# Designing a minibinder against a DUF5666 protein

The target is a DUF5666 domain-containing protein from Thermoflexus sp.

Target sequence: MPSGSPPAEGSASSADEVLSLEGPVEAIIPGGYQVAGHRVRVSPDLDAEGPLPPGVYVTVIGSRAPDGGLIAESFEVLRRPEAEGEWEGVVEEALPHGYRVDGRQVLVLPTTALIGTPQVGQYVYLSGFEQPDHTILADSLIVLESP

Starting binder: HRRFKLSDLSDEEKIQIINQLLKNFKGISIDEILNMSDEEMYNFLQKQLNKIKKYYSTKFMREFIEEQKEYLKTPEGRKRFRKAMREYREKQ

Co-folded model of the target and the binder:
Amino acid sequence: MPSGSPPAEGSASSADEVLSLEGPVEAIIPGGYQVAGHRVRVSPDLDAEGPLPPGVYVTVIGSRAPDGGLIAESFEVLRRPEAEGEWEGVVEEALPHGYRVDGRQVLVLPTTALIGTPQVGQYVYLSGFEQPDHTILADSLIVLESP
Amino acid sequence: HRRFKLSDLSDEEKIQIINQLLKNFKGISIDEILNMSDEEMYNFLQKQLNKIKKYYSTKFMREFIEEQKEYLKTPEGRKRFRKAMREYREKQ
Repeated sequence: MPSGSPPAEGSASSADEVLSLEGPVEAIIPGGYQVAGHRVRVSPDLDAEGPLPPGVYVTVIGSRAPDGGLIAESFEVLRRPEAEGEWEGVVEEALPHGYRVDGRQVLVLPTTALIGTPQVGQYVYLSGFEQPDHTILADSLIVLESP
Repeated sequence: HRRFKLSDLSDEEKIQIINQLLKNFKGISIDEILNMSDEEMYNFLQKQLNKIKKYYSTKFMREFIEEQKEYLKTPEGRKRFRKAMREYREKQ
């Protein structure tokens, strides 16, 4: 029997469940992206202007795929002007994927324009987007002269 | 204290950012850029910076990219840009 049709019928069990997630593109993968720890399949119709580089913040609405990922039914770059900001402060600590700057968690992404190597005690400027949990996704992070 | 502004970037810092953008999005080195003719470099950078701008939403990064595009339109800007690239390379 042809196996080209059965998964579509068999996977209809999740057709009523609408899932949403948002976050940065973490990686480009075959047929889509990894977003917020999930494999997200994105049709060419939805991603006509793609591929999006890692770091671009997106919102996804879709359904569960048979392999446990998502099949996007809506895939958009999320632009929130109110979340955009600039900050300056002292690097307090290095984190696995960024830094803490004056109490703020700052993620450094592949797309982050970086000047210098931030070290504890240094003063920095950054621009980026504040997520709902107040973590900042950095577009730029610039080590300034010592205070 | 005065907040840091785009105009506070030195020529070296601007080149450092450009180098990162070109490496991250195109995998091209400063040496490859410096080996281009003035016309080749201009056309290449205009094209690449237009593509790269689409991936940045903050005012700071978009204005930085646009400023570089405009400043490269003049012979004086291109000469200054090449000088800064050579100086940056010498320090690496």

All structures and binding outcomes described here are computed predictions, not measurements.

## The N-terminal loop, helix 1 and the loop before helix 4

Where Phe4Val + Thr58Tyr is made, the binder's predicted affinity falls steeply. In the starting design, which is the current lead, Phe4 lies against target Tyr125, Ile142 and Leu144, while Thr58 sits against the target's strands and hydrogen-bonds to Asp139. The mutant cannot be placed reliably on the target, and neither substitution can be blamed alone.

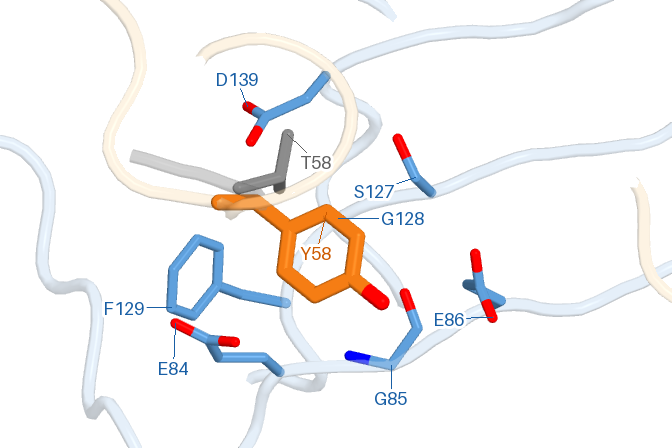
Thr58Tyr near target Glu84, Ser127, Phe129 and Asp139, with the old side chain gray, the new one orange and target residues blue. These views use one predicted model apiece and draw its polar contacts as dashes; a bond that most other predictions lack is treated as absent in the text.

As a result of Arg3Val, predicted affinity decreases. Arg3, in the binder's N-terminal loop, grazes target Glu86 and Glu88, whereas valine grazes only Glu88. Losing a positive charge near these acidic residues may matter more than such light contact suggests.

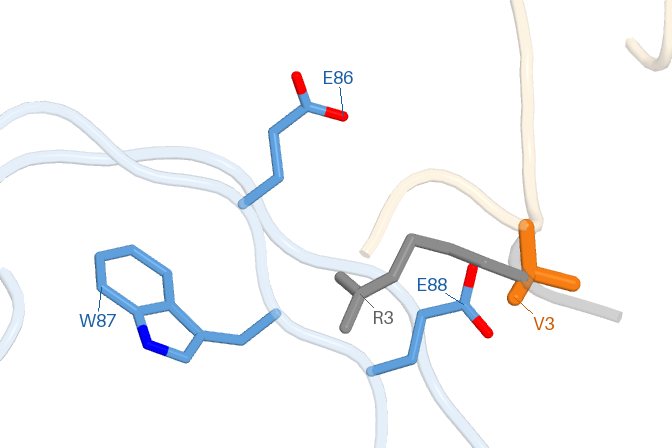
Arg3Val beside target Glu86, Trp87 and Glu88.

Following Gln20Phe, the modelled complex shows impaired binding. The helix 1 glutamine hydrogen-bonds to the backbone of target Leu114. Phenylalanine cannot, and its new contacts with target Thr111, Thr112 and Ala113 apparently do not compensate.

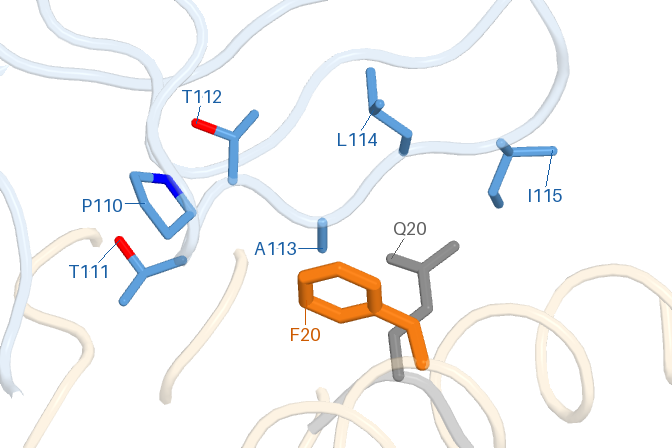
Gln20Phe beside the target stretch from Pro110 to Ile115.

The binder is altered by Thr58Phe + Phe60Tyr. Its predicted grip is greatly loosened, and no dependable arrangement emerges. Position 58 loses the hydroxyl that bonds to target Asp139, while position 60, in helix 4, gains one on a ring that lay against target Tyr125, Ser140 and Ile142. Either larger side chain could crowd the interface.

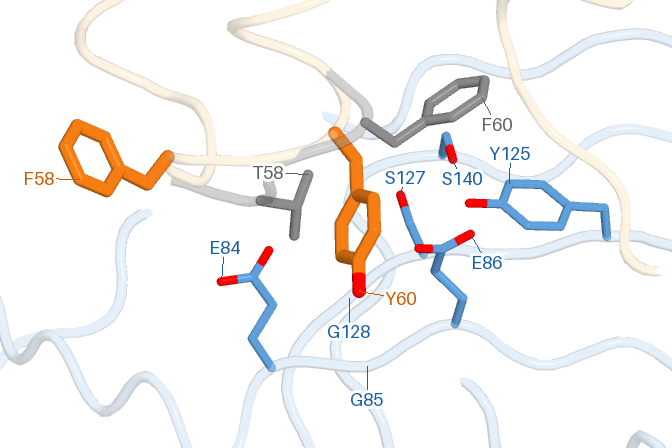
Thr58Phe + Phe60Tyr laid onto the earlier design's pose, near target Glu84, Tyr125, Ser127 and Ser140.

The Phe4Leu + Thr58Val mutant, built from the current lead, is predicted to be much the weaker binder. Leucine removes the aromatic ring beside target Tyr125. Valine keeps threonine's shape but has no hydroxyl to offer target Asp139. Either loss could matter, and the mutant's placement is too uncertain to show new contacts.

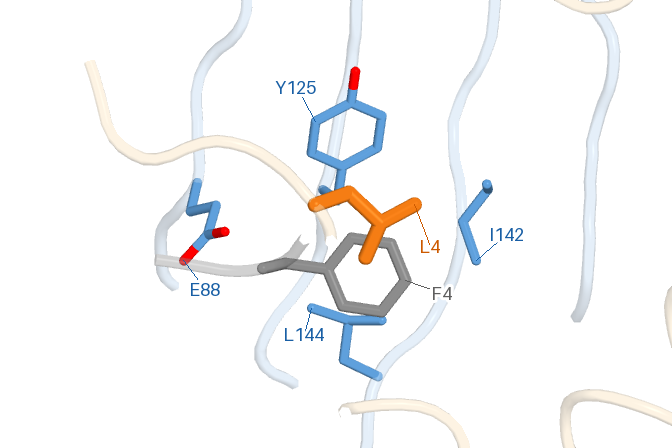
Phe4Leu near target Glu88, Tyr125, Ile142 and Leu144.

## Helix 4 and the N-terminal loop

With Lys59Phe, the binder is expected to grip the target less well. Both residues bond to target Glu84 through their backbone at the start of helix 4, so the contacts do not explain the drop. Lysine's positive charge may simply suit this acidic neighbor better.

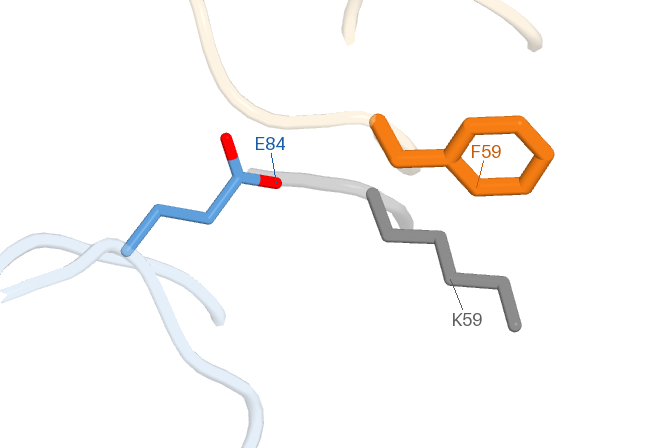
Lys59Phe beside target Glu84.

Where Leu9Ala is made, computed affinity drops sharply and the binder has no well-defined position. Leu9 only brushes target Ile115 and Ile142, which hardly accounts for so large an effect. Its hydrophobic bulk may instead hold the binder's N-terminal loop in shape.

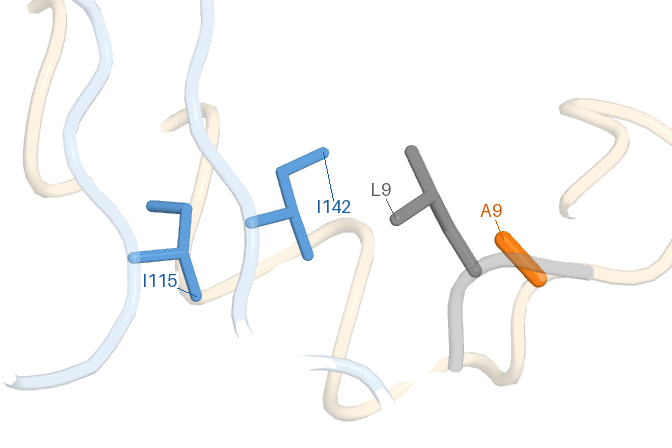
Leu9Ala near target Ile115 and Ile142.

As a result of Met61His, modelled affinity decreases. This helix 4 position still touches target Asp139 and Ser140 but loses Ala113. Flexible, nonpolar methionine probably reaches that small hydrophobic side chain more easily than a polar ring can.

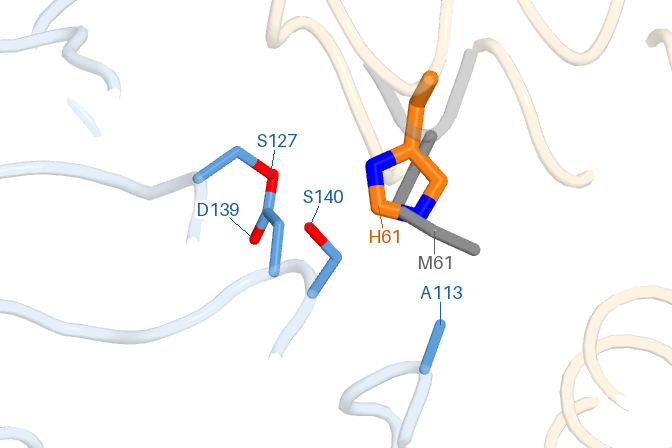
Met61His near target Ala113, Ser127, Asp139 and Ser140.

Following Phe60Leu, the complex shows severely impaired predicted binding, with no trustworthy geometry. Leucine is still hydrophobic, so the surface formed by target Tyr125, Ser140 and Ile142 seems to need phenylalanine's size or flat ring as well.

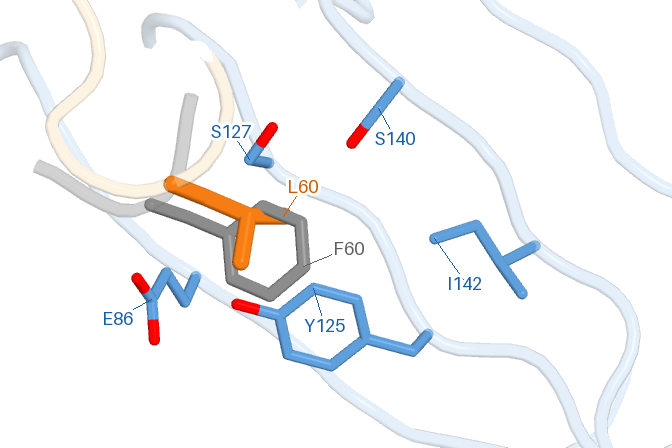
Phe60Leu near target Tyr125, Ser140 and Ile142.

The binder is altered by Phe4Trp. Its computed grip is thereby much loosened, and its placement becomes unreliable. Tryptophan remains aromatic, but may be too large for the space Phe4 occupies against target Tyr125, Ile142 and Leu144. The starting design is still the current lead.

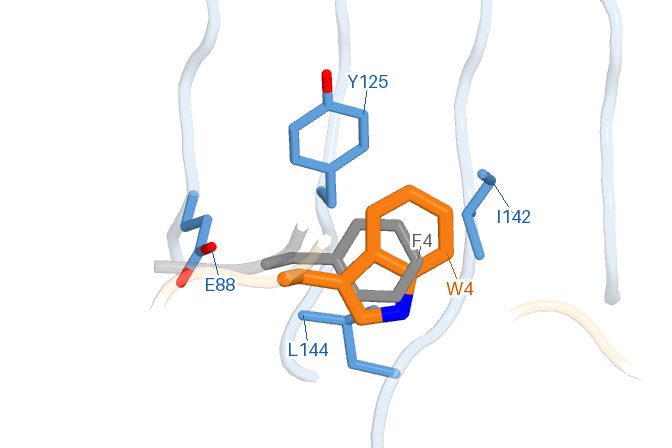
Phe4Trp near target Glu88, Tyr125, Ile142 and Leu144.

## Around target Asp139 and Ile115

The Thr58Ser mutant, built from the current lead, is predicted to be the stronger binder. Serine keeps the side-chain and backbone hydrogen bonds to target Asp139, gives up contact with Gly128 and adds a hydrogen bond to Ser127. Dropping threonine's methyl group may let the hydroxyl settle more favorably. Binder Tyr55 also gains contact with target Ala48 and Glu49. This mutant becomes the current lead.

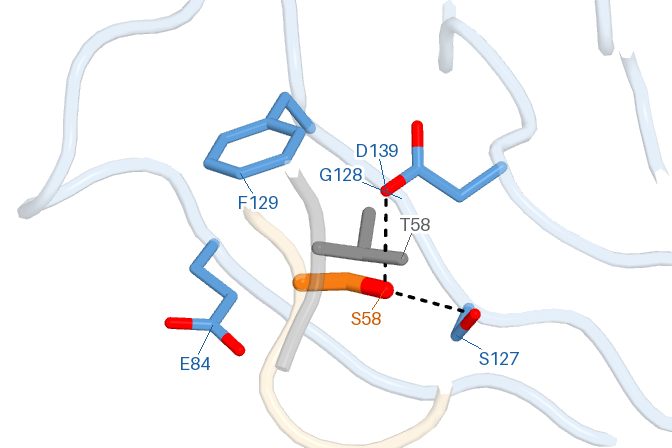
Thr58Ser among target Glu84, Ser127, Gly128, Phe129 and Asp139.

With Gln16Glu + Ser57Gly added, the binder is predicted to grip the target better. Position 16, in helix 1, stays against target Ile115 but loses the hydrogen bond that glutamine makes to the Leu114 backbone in the current lead. Position 57 loses contact with target Phe129 and keeps its backbone bond to Asp139.

The gains lie nearby: the backbone of binder Tyr55 now bonds to target Arg79, and binder Ser58 nestles against target Ser127. Glycine's flexibility may let the loop adjust, although neither substitution is tested alone. Both are carried forward with Thr58Ser as the current lead.

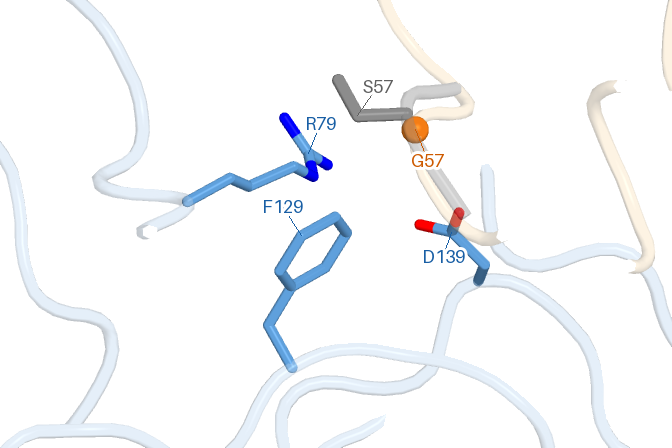
Ser57Gly near target Arg79, Phe129 and Asp139.

## The surface around target Tyr125 and Ile142

Where Phe4Tyr + Leu9Gln is made, predicted affinity falls a long way. Tyr4 keeps phenylalanine's contacts, including the backbone bond to target Glu88, but Gln9 has no consistent contact with the target. Binder Arg3 and Glu13 also lose touch with target Glu86 and Ile115, respectively. A disturbed loop would fit the Leu9Ala result, though tyrosine's hydroxyl may contribute.

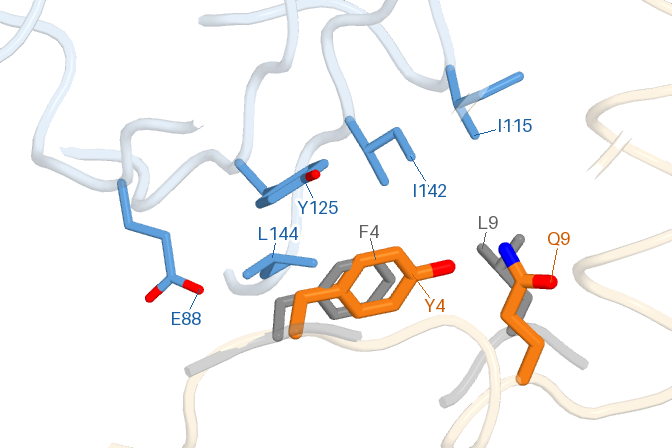
Phe4Tyr + Leu9Gln near target Glu88, Ile115, Tyr125, Ile142 and Leu144.

As a result of His1Leu + Leu9Asn, computed affinity decreases greatly, leaving no credible bound arrangement. In the current lead, His1 rests against target Tyr123. Its share of the effect cannot be separated out, but replacing Leu9 again accompanies a large loss.

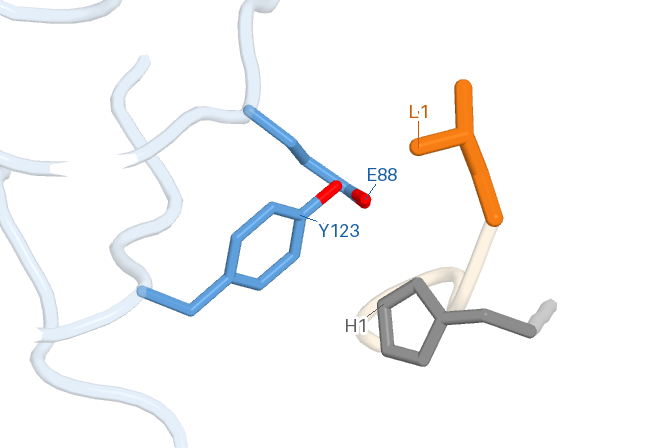
His1Leu near target Glu88 and Tyr123.

Following Phe60Asp, the modelled complex shows badly impaired binding. Aspartate hydrogen-bonds to target Tyr125, Ser127 and Ser140, but the ring's hydrophobic contacts are gone, and binder Ser58 fits less snugly against target Ser127. New hydrogen bonds need not pay their way: here they probably cannot offset losing the ring and stripping water from a charged group.

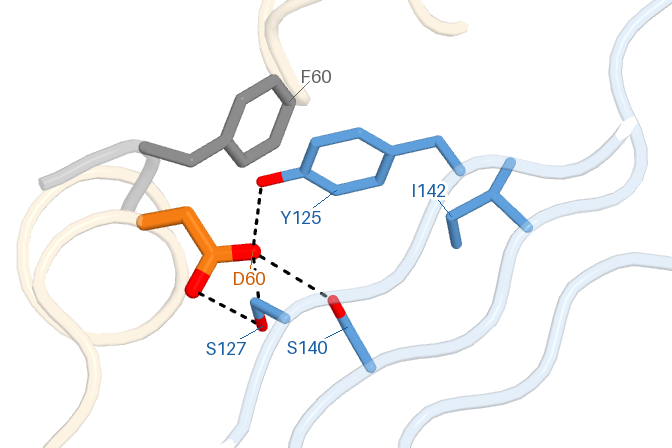
Phe60Asp near target Tyr125, Ser127, Ser140 and Ile142.

## Helix 1 and the binder's loops

The binder is altered by Asn24Gln + Tyr56Leu. Its predicted grip is thereby loosened. Gln24, in helix 1, keeps the hydrogen bond to the backbone of target Pro110. Leu56 loses tyrosine's bond to the backbone of target Thr111 and only skims the surface. Binder Tyr55 also parts from target Ala48, Glu49 and Arg79, while binder Ile17 and Phe25 gain contacts. The losses point toward Tyr56Leu without isolating it.

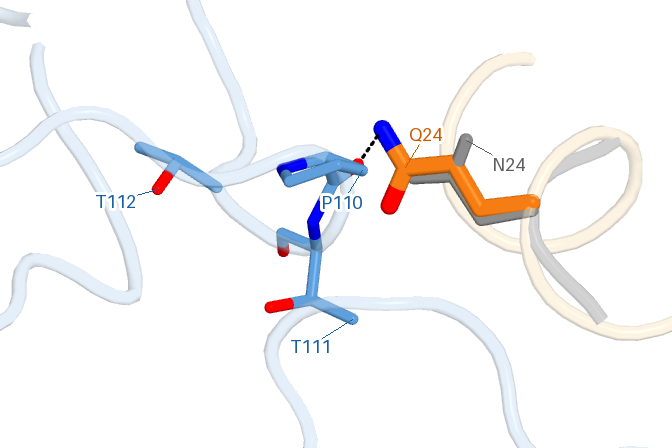
Asn24Gln near target Pro110, Thr111 and Thr112, with the old binder laid onto the new pose.

The Glu13Asp mutant, built from the current lead, is predicted to bind about equally well. The shorter side chain in helix 1 keeps both the charge and the contact with target Ile115, which may explain the tolerance. It is not carried forward.

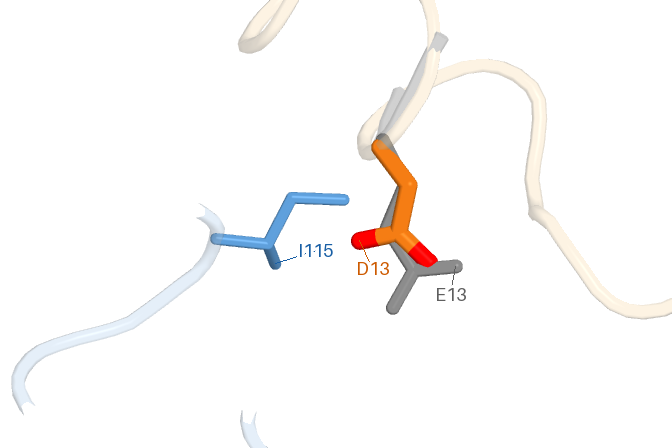
Glu13Asp beside target Ile115.

With Phe4Lys, the binder is expected to grip the target far less well. Lysine still lies along target Tyr125, Ile142 and Leu144, but the backbone bond to target Glu88 disappears, and binder Phe60 loses contact with target Ser140. A flexible, charged chain seems a poor replacement for a ring on this hydrophobic patch.

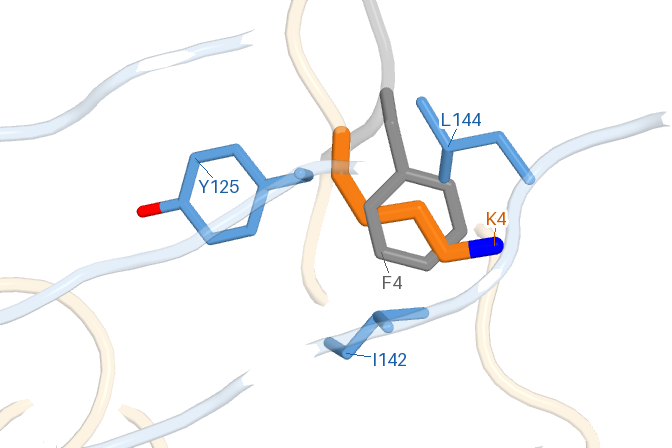
Phe4Lys near target Tyr125, Ile142 and Leu144, with the old binder laid onto the new pose.

## The whole interface

The best design overall carries Gln16Glu + Ser57Gly + Thr58Ser and is predicted to bind far better than the starting design.

Final binder: HRRFKLSDLSDEEKIEIINQLLKNFKGISIDEILNMSDEEMYNFLQKQLNKIKKYYGSKFMREFIEEQKEYLKTPEGRKRFRKAMREYREKQ

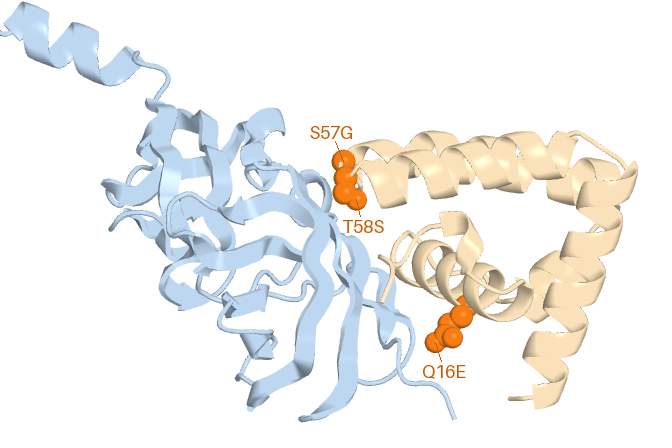
The final complex, with the target pale blue, the binder pale orange and the side chains that differ from the start shown as orange spheres.

The predictions favor phenylalanine at binder positions 4 and 60, covering the surface around target Tyr125 and Ile142. Tryptophan or lysine at 4, and leucine or aspartate at 60, each carry a large predicted cost alone. Leu9 is also strongly preferred despite its slight contact, perhaps because it supports the loop.

Facing target Ser127 and Asp139, the predictions favor a small hydroxyl-bearing residue at binder position 58, with serine ahead of threonine. Aromatic residues and valine there appear only in double mutants, all of which fare badly. Binder Gly57 and Glu16 are favored as a pair.

Around these positions, the models favor keeping binder Gln20 and probably Tyr56 for their hydrogen bonds to the target backbone, flexible Met61 beside target Ala113, and positive Arg3 and Lys59 near the target's glutamates. Position 13 accepts either acidic residue. They argue against placing charges on the hydrophobic patch, and against trading a hydrogen-bonding side chain for nonpolar bulk.